# Substitutions in an antibody Fv against a Dabb family protein

Target, a Dabb family protein from Acidobacteriota: MIRHIVLFKFNSNVTEAERAAVVAGFKAMPAAIAEIRDLEAGLNVVASPRAYDLALIVTFANRQDLERYVTHPAHLPAAQRGIDACAHIVSVDYETMH

Starting Fv, with heavy (HC) and light (LC) chains each numbered sequentially: VH: EVQLVQSGAEVKKPGASVKVSCKASGFESSDFSAHWVRQRPGQGLEWIGWIMDFYGGAMFDPKFQGKARITVDASISTAYLELSRLRSDDTAVYYCSRQMQMYWGQGTLVTVSS VL: AVVMTQTPLSLPVTLGQPASISCKSSQSLVDIDGFNQLNWFQQRPGQSPKRLIYLGGYRQSGVPDRFSGSGSGTDFTLKISRVEAEDLGVYYCWQDLQLPLTFGQGTKLEIK

Computed backbone of the complex, before any changes:
Amino acid sequence: MIRHIVLFKFNSNVTEAERAAVVAGFKAMPAAIAEIRDLEAGLNVVASPRAYDLALIVTFANRQDLERYVTHPAHLPAAQRGIDACAHIVSVDYETMH
Amino acid sequence: EVQLVQSGAEVKKPGASVKVSCKASGFESSDFSAHWVRQRPGQGLEWIGWIMDFYGGAMFDPKFQGKARITVDASISTAYLELSRLRSDDTAVYYCSRQMQMYWGQGTLVTVSS
Amino acid sequence: AVVMTQTPLSLPVTLGQPASISCKSSQSLVDIDGFNQLNWFQQRPGQSPKRLIYLGGYRQSGVPDRFSGSGSGTDFTLKISRVEAEDLGVYYCWQDLQLPLTFGQGTKLEIK
């Protein structure tokens, strides 16, 4: 399995409704993208100097499925809105047995 | 001040290419993401495409695929739209926009005439 | 592609009177949590577009409260409660849910 984790920090003028809509866009992807084995998206609830604002966690069967996801027509608009809303974005991809 | 400043007006002959720049200043974002939109004389807005530097790519409306190219030079916070094989119906004002279309460049008039 | 249809294309108005602009999409723009990926832009003569309304009904900061957006799914409306001279120009709806991203044709708001 491949686990894809993305952490987002929003631009300071992105509203609560816009943040929630970004989350909703990610949550809509599994219905349209068969390569997604599991997806979790959530807004941060703990204030900290190190905290990001949103986490996206996606699980794929293999690296090839992750590559198909990146360019998938149902991923691209959600990704664009999320990325365009953010000051900082970081990611990690790792192999897992689950 | 947050702003997008585009390059000046261009006059081109049919068959030529043009490259329009969009320089960003005052934005919080370390990654570059932008949309390009055109407006032909007396007509509405048309989405050309975007760039998302995080995923390393540009995406286009099918009618601009193979005609438009979008690139970024992150070192100078500048996006570019390149149009090839210009025709007279490519005469338009070209806009860049960022941050969920909250910010727009002033537009760049490209005139294509023989 | 999602077709965005605006009516009317030209809207003659009297200053101080209300105005209403319709935008219909060929496919639903509502997401899983009920957010509509529908935006309204204003373009005054000779100016760049300006975002007025996002997510179908949320007013951009700095936009006067005489502007309101309503609707859901496929049917959306932009209303101006009392038209002022600075409101003259062209209004566009735009969807950013599905590729390719698409604008309506525009509605020109002009003096009767």
């Amino acid at each position: 399995m491949i686990r894809h984790i993305v952490l987002f920090k929003f631009n300071s003028n992105v509203t609560e409704a816009e943040r929630a809509a970004v989350v909703a866009g990610f949550k809509a992807m599994p219905a349209a993208i068969a390569e997604i084995r599991d997806l979790e998206a959530g807004l941060n609830v703990v204030a900290s100097p190190r905290a990001y604002d949103l986490a996206l966690i996606v699980t794929f069967a293999n690296r090839q499925d992750l590559e198909r996801y990146v360019t998938h027509p149902a991923h691209l608009p959600a990704a664009q809105r999320g990325i365009d809303a953010c000051a900082h974005i970081v990611s990690v991809d790792y192999e897992t047995m689950h | 001040e947050v702003q997008l400043v585009q390059s000046g007006a261009e006059v081109k002959k049919p068959g030529a290419s043009v490259k329009v720049s969009c320089k960003a200043s005052g934005f919080e974002s370390s990654d570059f993401s932008a949309h390009w939109v055109r407006q032909r004389p007396g007509q509405g807005l048309e989405w050309i495409g975007w760039i998302m530097d995080f995923y390393g790519g540009a995406m286009f409306d099918p009618k601009f695929q193979g005609k438009a190219r979008i690139t970024v030079d992150a070192s100078i916070s500048t996006a570019y739209l390149e149009l090839s094989r210009l025709r007279s119906d490519d005469t338009a004002v070209y806009y860049c926009s960022r941050q969920m279309q909250m910010y727009w460049g002033q537009g760049t008039l490209v005139t294509v005439s023989s | 592609a999602v077709v965005m249809t605006q009516t009317p294309l030209s809207l003659p108005v009297t200053l101080g009177q209300p105005a209403s602009i319709s935008c219909k999409s060929s496919q639903s723009l509502v997401d899983i949590d009920g957010f509509n990926q529908l935006n309204w832009f204003q373009q005054r003569p000779g100016q760049s577009p300006k975002r007025l309304i996002y997510l179908g009904g949320y007013r951009q900061s700095g936009v006067p409260d005489r502007f309101s957006g309503s609707g859901s799914g496929t049917d959306f409306t932009l209303k101006i409660s009392r038209v002022e001279a600075e409101d003259l120009g062209v209004y566009y709806c735009w969807q950013d849910l599905q590729l390719p991203l698409t604008f309506g044709q525009g509605t020109k708001l002009e003096i009767k």

All structures and binding outcomes here are computational predictions, not assay measurements.

## The light-chain loops and CDR-H1

Step 1, LC Leu55Arg, replaces a CDR-L2 leucine lying against target Ala17, Glu18 and Ala21. Of the two designs, the starting Fv is predicted to be by far the better binder, and it remains the running best. The variant cannot be placed reliably on the target. Presumably a long, charged side chain fits poorly against this alanine-rich helix.

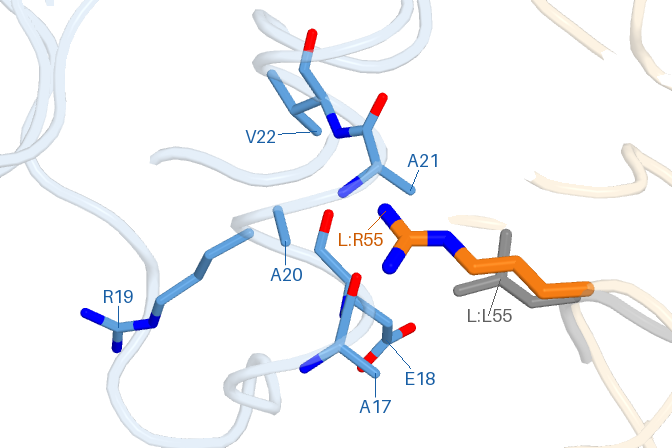
LC Leu55Arg, overlaid on the earlier pose, with target Ala17 to Val22 (in close-ups, the old side chain is gray, the new one orange and the target blue). The close-ups each come from a single predicted structure, whose polar contacts are dashed; some don't hold up in repeat predictions, and the text doesn't count them.

Step 2 combines HC Ser30Thr, HC Ser33Val and LC Gln37Phe. The CDR-H1 serines hydrogen-bond to the target's Ala87 backbone and Gln80, respectively, while the CDR-L1 glutamine meets target Arg81. Versus the running best, the variant is predicted to be the weaker binder. LC Phe37 adds contact with target Ala21, but the serines' hydrogen bonds disappear, which may outweigh that gain.

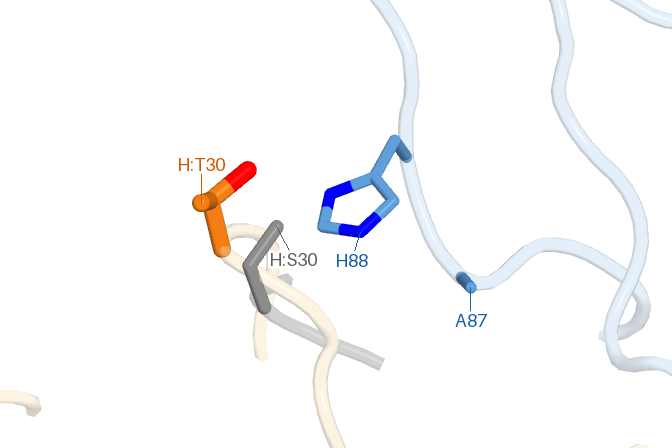
HC Ser30Thr with target Ala87 and His88.

Step 3 joins LC Gln37Phe, beside target Arg81, with LC Asp31Val and LC Leu97Tyr. The aspartate grazes target Ala21, Ala24 and Gly25, and the leucine grazes Pro77 and Arg81. The variant is modelled to bind tighter and becomes the running best. LC Val31 settles against target Ala24, LC Phe37 spans Ala21 and Arg81, and LC Tyr97 stays peripheral. Nonpolar coverage of the alanines plausibly helps, although no substitution is isolated.

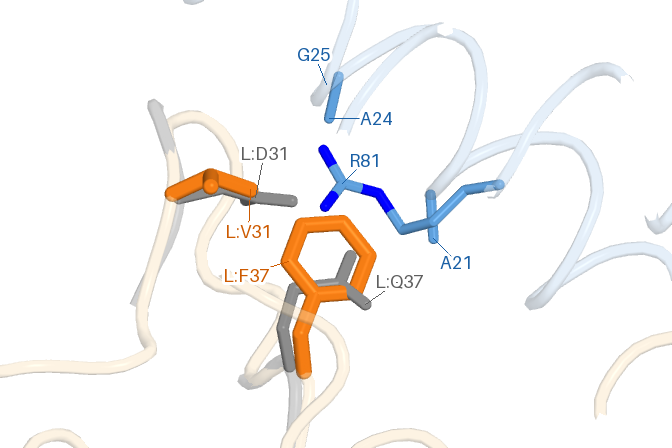
LC Gln37Phe and LC Asp31Val with target Ala21, Ala24, Gly25 and Arg81.

Step 4, LC Leu99Asp, alters a CDR-L3 contact with target Leu76. Here the substitution sharply lowers predicted binding. The aspartate meets target Pro77 instead, and holding a carboxylate against this nonpolar patch probably carries a desolvation cost.

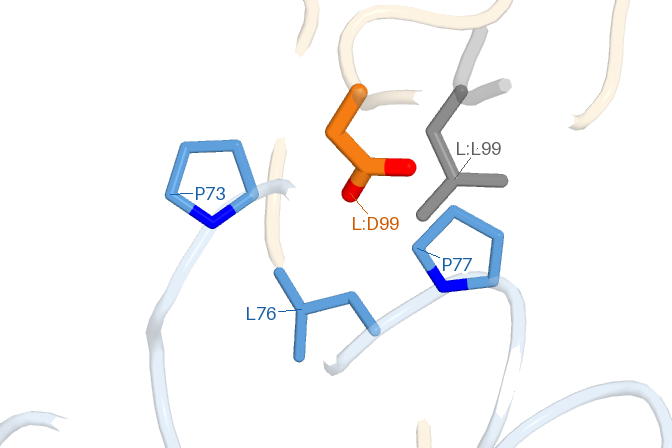
LC Leu99Asp with target Pro73, Leu76 and Pro77.

## CDR-H2 and other contact loops

Step 5, HC Phe54Trp, enlarges a CDR-H2 ring resting on target Ile83 and Ile89. In this model, it appears to leave the Fv no better or worse at binding, and it is not retained. Tryptophan keeps only the Ile83 contact, suggesting that extra bulk offers little.

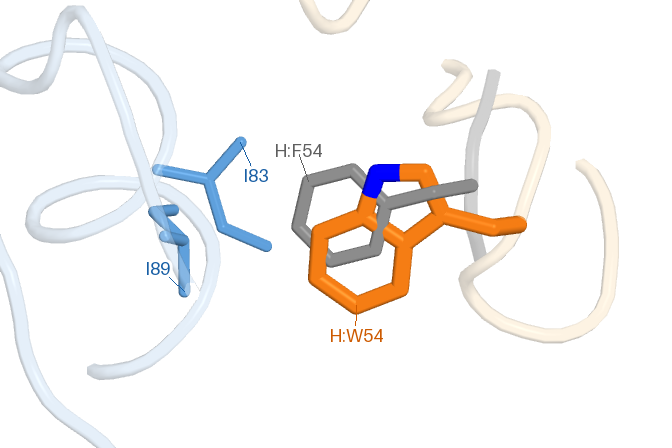
HC Phe54Trp with target Ile83 and Ile89.

Step 6 combines HC Tyr55Met, HC Met102Thr and LC Asp33Tyr. The original residues respectively contact target Ile83, skim Asn13 and skim Ala24. Neither the variant nor the running best is the better predicted binder, so the latter stays. HC Met55 makes no stable contact, HC Thr102 remains marginal, and LC Tyr33 lies on target Ala24 and hydrogen-bonds to Lys27. Gains and losses may cancel.

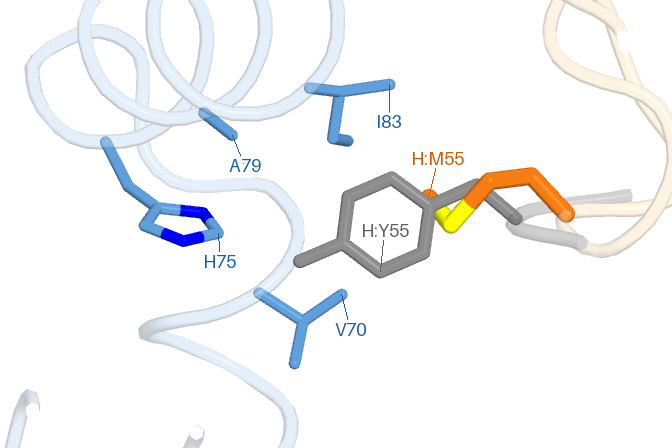
HC Tyr55Met with target Val70, His75, Ala79 and Ile83.

Step 7, HC Ser29Asp, changes a CDR-H1 residue touching target Ala87. Versus the running best, the variant is expected to be about as good a binder, and it is set aside. Aspartate preserves the contact, and its charge apparently finds no partner.

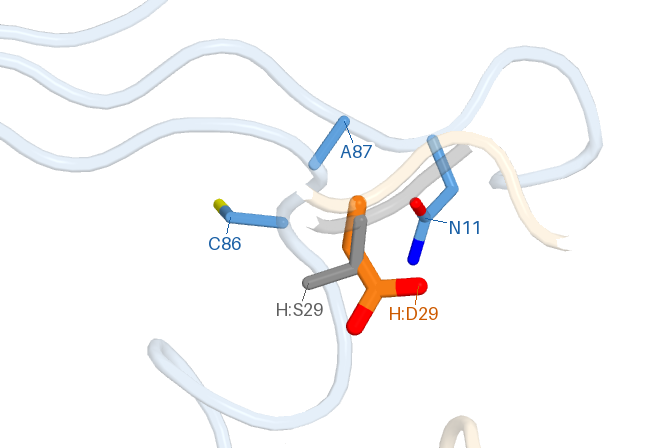
HC Ser29Asp with target Asn11, Cys86 and Ala87.

## The target's Glu18 region and Ala87–Ile89 strand

Step 8, LC Tyr54His, replaces a framework tyrosine that hydrogen-bonds to target Thr15 and leans on Glu18. The variant is computed to bind more weakly than the running best. Histidine keeps the Glu18 contact but loses the hydrogen bond, probably because it is too short.

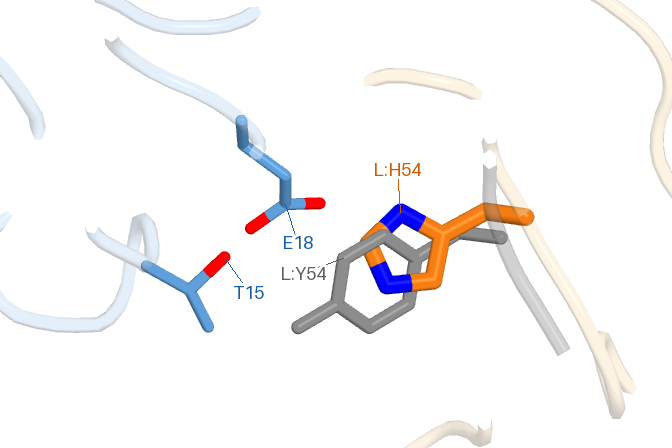
LC Tyr54His with target Thr15 and Glu18.

Step 9, HC Asp31Tyr, changes a CDR-H1 aspartate that only brushes target Ala87 and Ile89. Here the substitution raises predicted binding and is carried forward. Tyrosine lies against target Ile83, His88 and Ile89 and hydrogen-bonds to the backbones of Ile83 and Cys86. Its ring and hydroxyl seem well matched to a site offering both nonpolar side chains and accessible backbone.

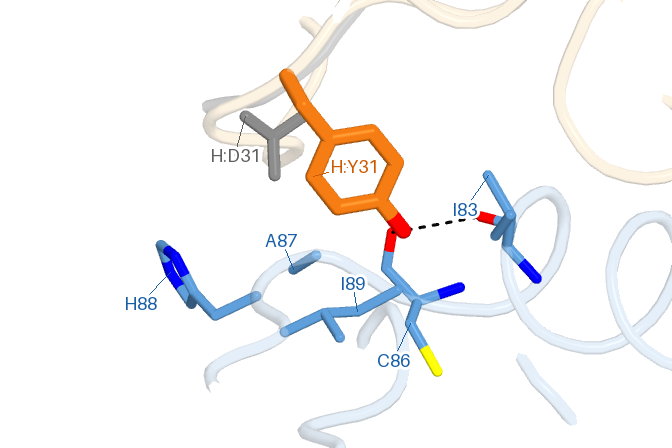
HC Asp31Tyr with target Ile83 and Cys86 to Ile89.

Step 10 combines HC Ser30Thr, HC Met100Leu and LC Leu99Ala. The serine hydrogen-bonds to target Ala87 and His88, the CDR-H3 methionine contacts Glu18, Asp84 and Ala85, and the leucine contacts Leu76. In this model, binding appears no better or worse, and the running best stands. HC Thr30 keeps the bonds to target Ala87 this time, HC Leu100 additionally reaches Arg81, and LC Ala99 still meets Leu76. This suggests that step 4 suffers more from added charge than from losing leucine.

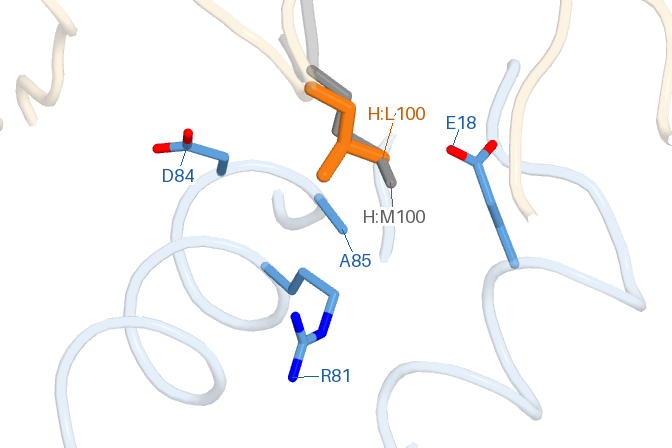
HC Met100Leu with target Glu18, Arg81, Asp84 and Ala85.

## The loops facing the target helices

Step 11 introduces LC Ile32Met, LC Gln60Asp and LC Leu101His. The first two positions lack persistent target contacts, and the third grazes target Gln80. Of the variant and the running best, neither is predicted to bind better, so nothing is kept. LC Met32 reaches target Lys27 and LC His101 hydrogen-bonds to Gln80, so the contacts do not explain the tie.

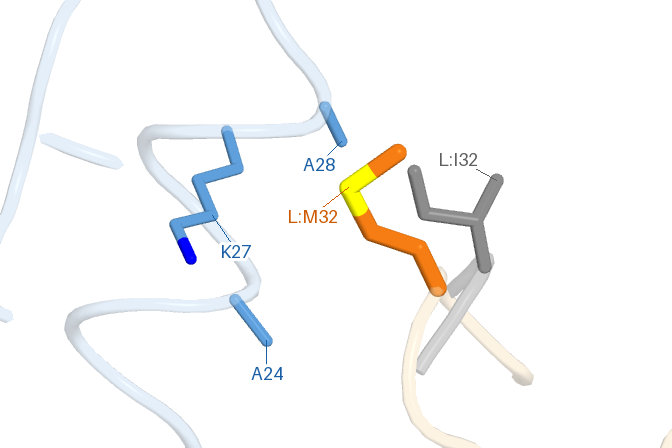
LC Ile32Met with target Ala24, Lys27 and Ala28.

Step 12 combines LC Asp33Asn, LC Phe37Arg and LC Leu55Gly. On the target, the aspartate touches Ala24, the phenylalanine Ala21 and Arg81, and the leucine Ala17, Glu18 and Ala21. Versus the running best, the variant is the weaker predicted binder. LC Asn33 keeps its contact, but LC Arg37 brings positive charge near target Arg81 and LC Gly55 loses hold of the helix. Repulsion, lost packing or both could be responsible.

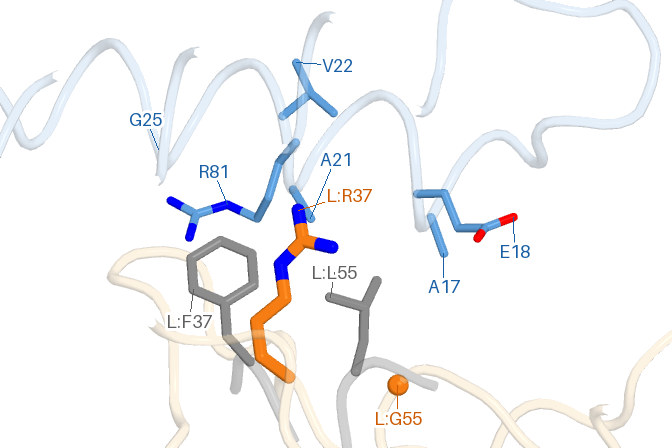
LC Phe37Arg and LC Leu55Gly with target Ala17, Glu18, Ala21 and Arg81.

Step 13 combines HC Tyr31Lys, HC Gln99Arg and LC Asp96Pro. The tyrosine engages target Ile83 and the nearby strand, the glutamine meets Asn11 and Asn13, and the aspartate's backbone bonds to Arg81. The variant is modelled to bind more weakly. LC Pro96 keeps the backbone bond and HC Arg99 gains a salt bridge to target Glu18, but HC Lys31 disengages and HC Ser30 loses its bonds to Ala87. The loosened grip on the strand probably outweighs the salt bridge.

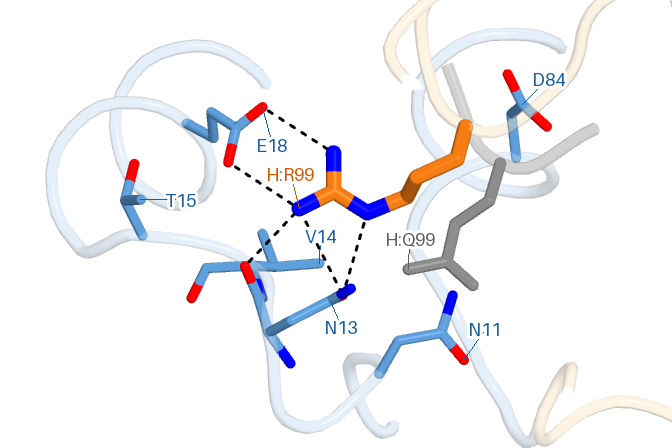
HC Gln99Arg with target Asn11, Asn13, Val14, Glu18 and Asp84.

Step 14, HC Met100Phe, replaces the methionine lying among target Glu18, Asp84 and Ala85. Here the substitution lowers computed binding. Phenylalanine keeps these neighbours and adds target Arg81, while HC Tyr31 loses contact with His88. The contacts give no clear explanation, though a rigid ring may fit less well than methionine or leucine.

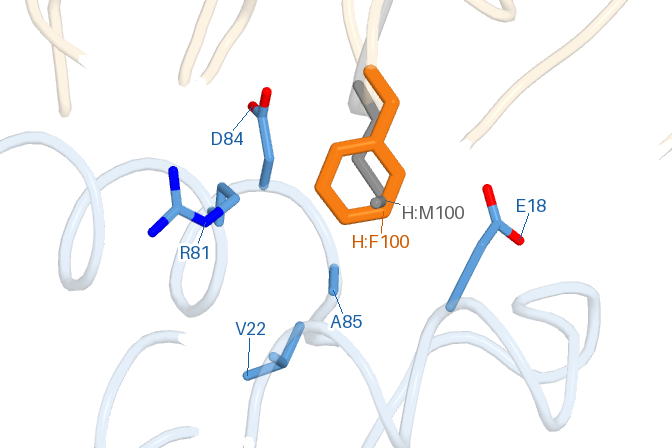
HC Met100Phe with target Glu18, Val22, Arg81, Asp84 and Ala85.

## The CDR-H2 and CDR-L1 flanks

Step 15, HC Gly57Ile, adds a side chain at a CDR-H2 position without lasting target contact. In this model, the Fv appears no better or worse at binding, and glycine stays. Isoleucine only skims target Val70 and Leu76, probably too lightly to matter.

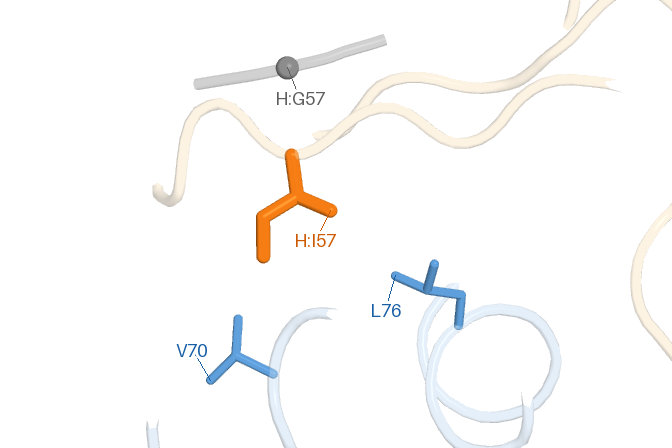
HC Gly57Ile with target Val70 and Leu76.

Step 16 makes LC Ile32Met alone, where the isoleucine has no consistent target partner. Neither design is the better predicted binder, and the running best is unchanged. Methionine merely brushes target Ala24 and Lys27, consistent with a peripheral position and with step 11.

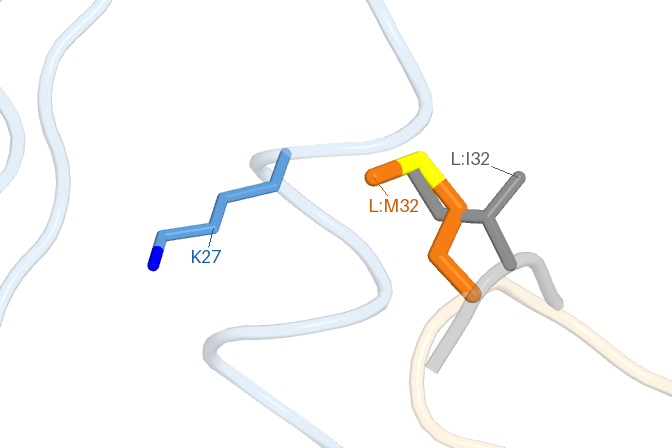
LC Ile32Met with target Lys27.

## The whole interface

The overall best design carries LC Asp31Val, LC Gln37Phe, LC Leu97Tyr and HC Asp31Tyr. Its interface is modelled with confidence, and it is predicted to bind better than the starting Fv.

Its sequence: VH: EVQLVQSGAEVKKPGASVKVSCKASGFESSYFSAHWVRQRPGQGLEWIGWIMDFYGGAMFDPKFQGKARITVDASISTAYLELSRLRSDDTAVYYCSRQMQMYWGQGTLVTVSS VL: AVVMTQTPLSLPVTLGQPASISCKSSQSLVVIDGFNFLNWFQQRPGQSPKRLIYLGGYRQSGVPDRFSGSGSGTDFTLKISRVEAEDLGVYYCWQDYQLPLTFGQGTKLEIK

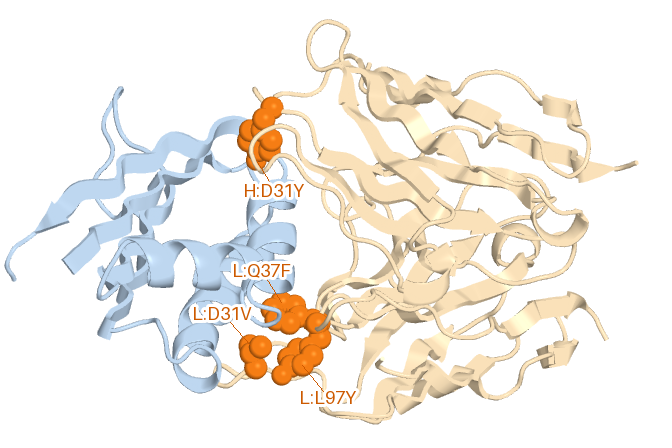
The final complex, with the target pale blue, the Fv pale orange and side chains that differ from the start as orange spheres.

Along the target's Ala17–Ala24 helical face, the predictions favor nonpolar side chains: leucine at LC 55 and, as part of a joint change, valine at LC 31 and phenylalanine at LC 37. They also favor tyrosine at LC 54, which reaches target Thr15. Around target Ile83 and the Ala87–Ile89 strand, they favor tyrosine at HC 31, with HC 30 bonded to the target backbone and either phenylalanine or tryptophan at HC 54. Methionine, or possibly leucine, suits HC 100, and a nonpolar residue suits LC 99.

The predictions argue most strongly against arginine at LC 55 and aspartate at LC 99, both charges beside nonpolar target surface. They also disfavor histidine at LC 54, phenylalanine at HC 100, and combinations that loosen the strand contacts or put arginine at LC 37 while stripping LC 55. Light peripheral contacts from HC 57 or LC 32 bring no predicted gain.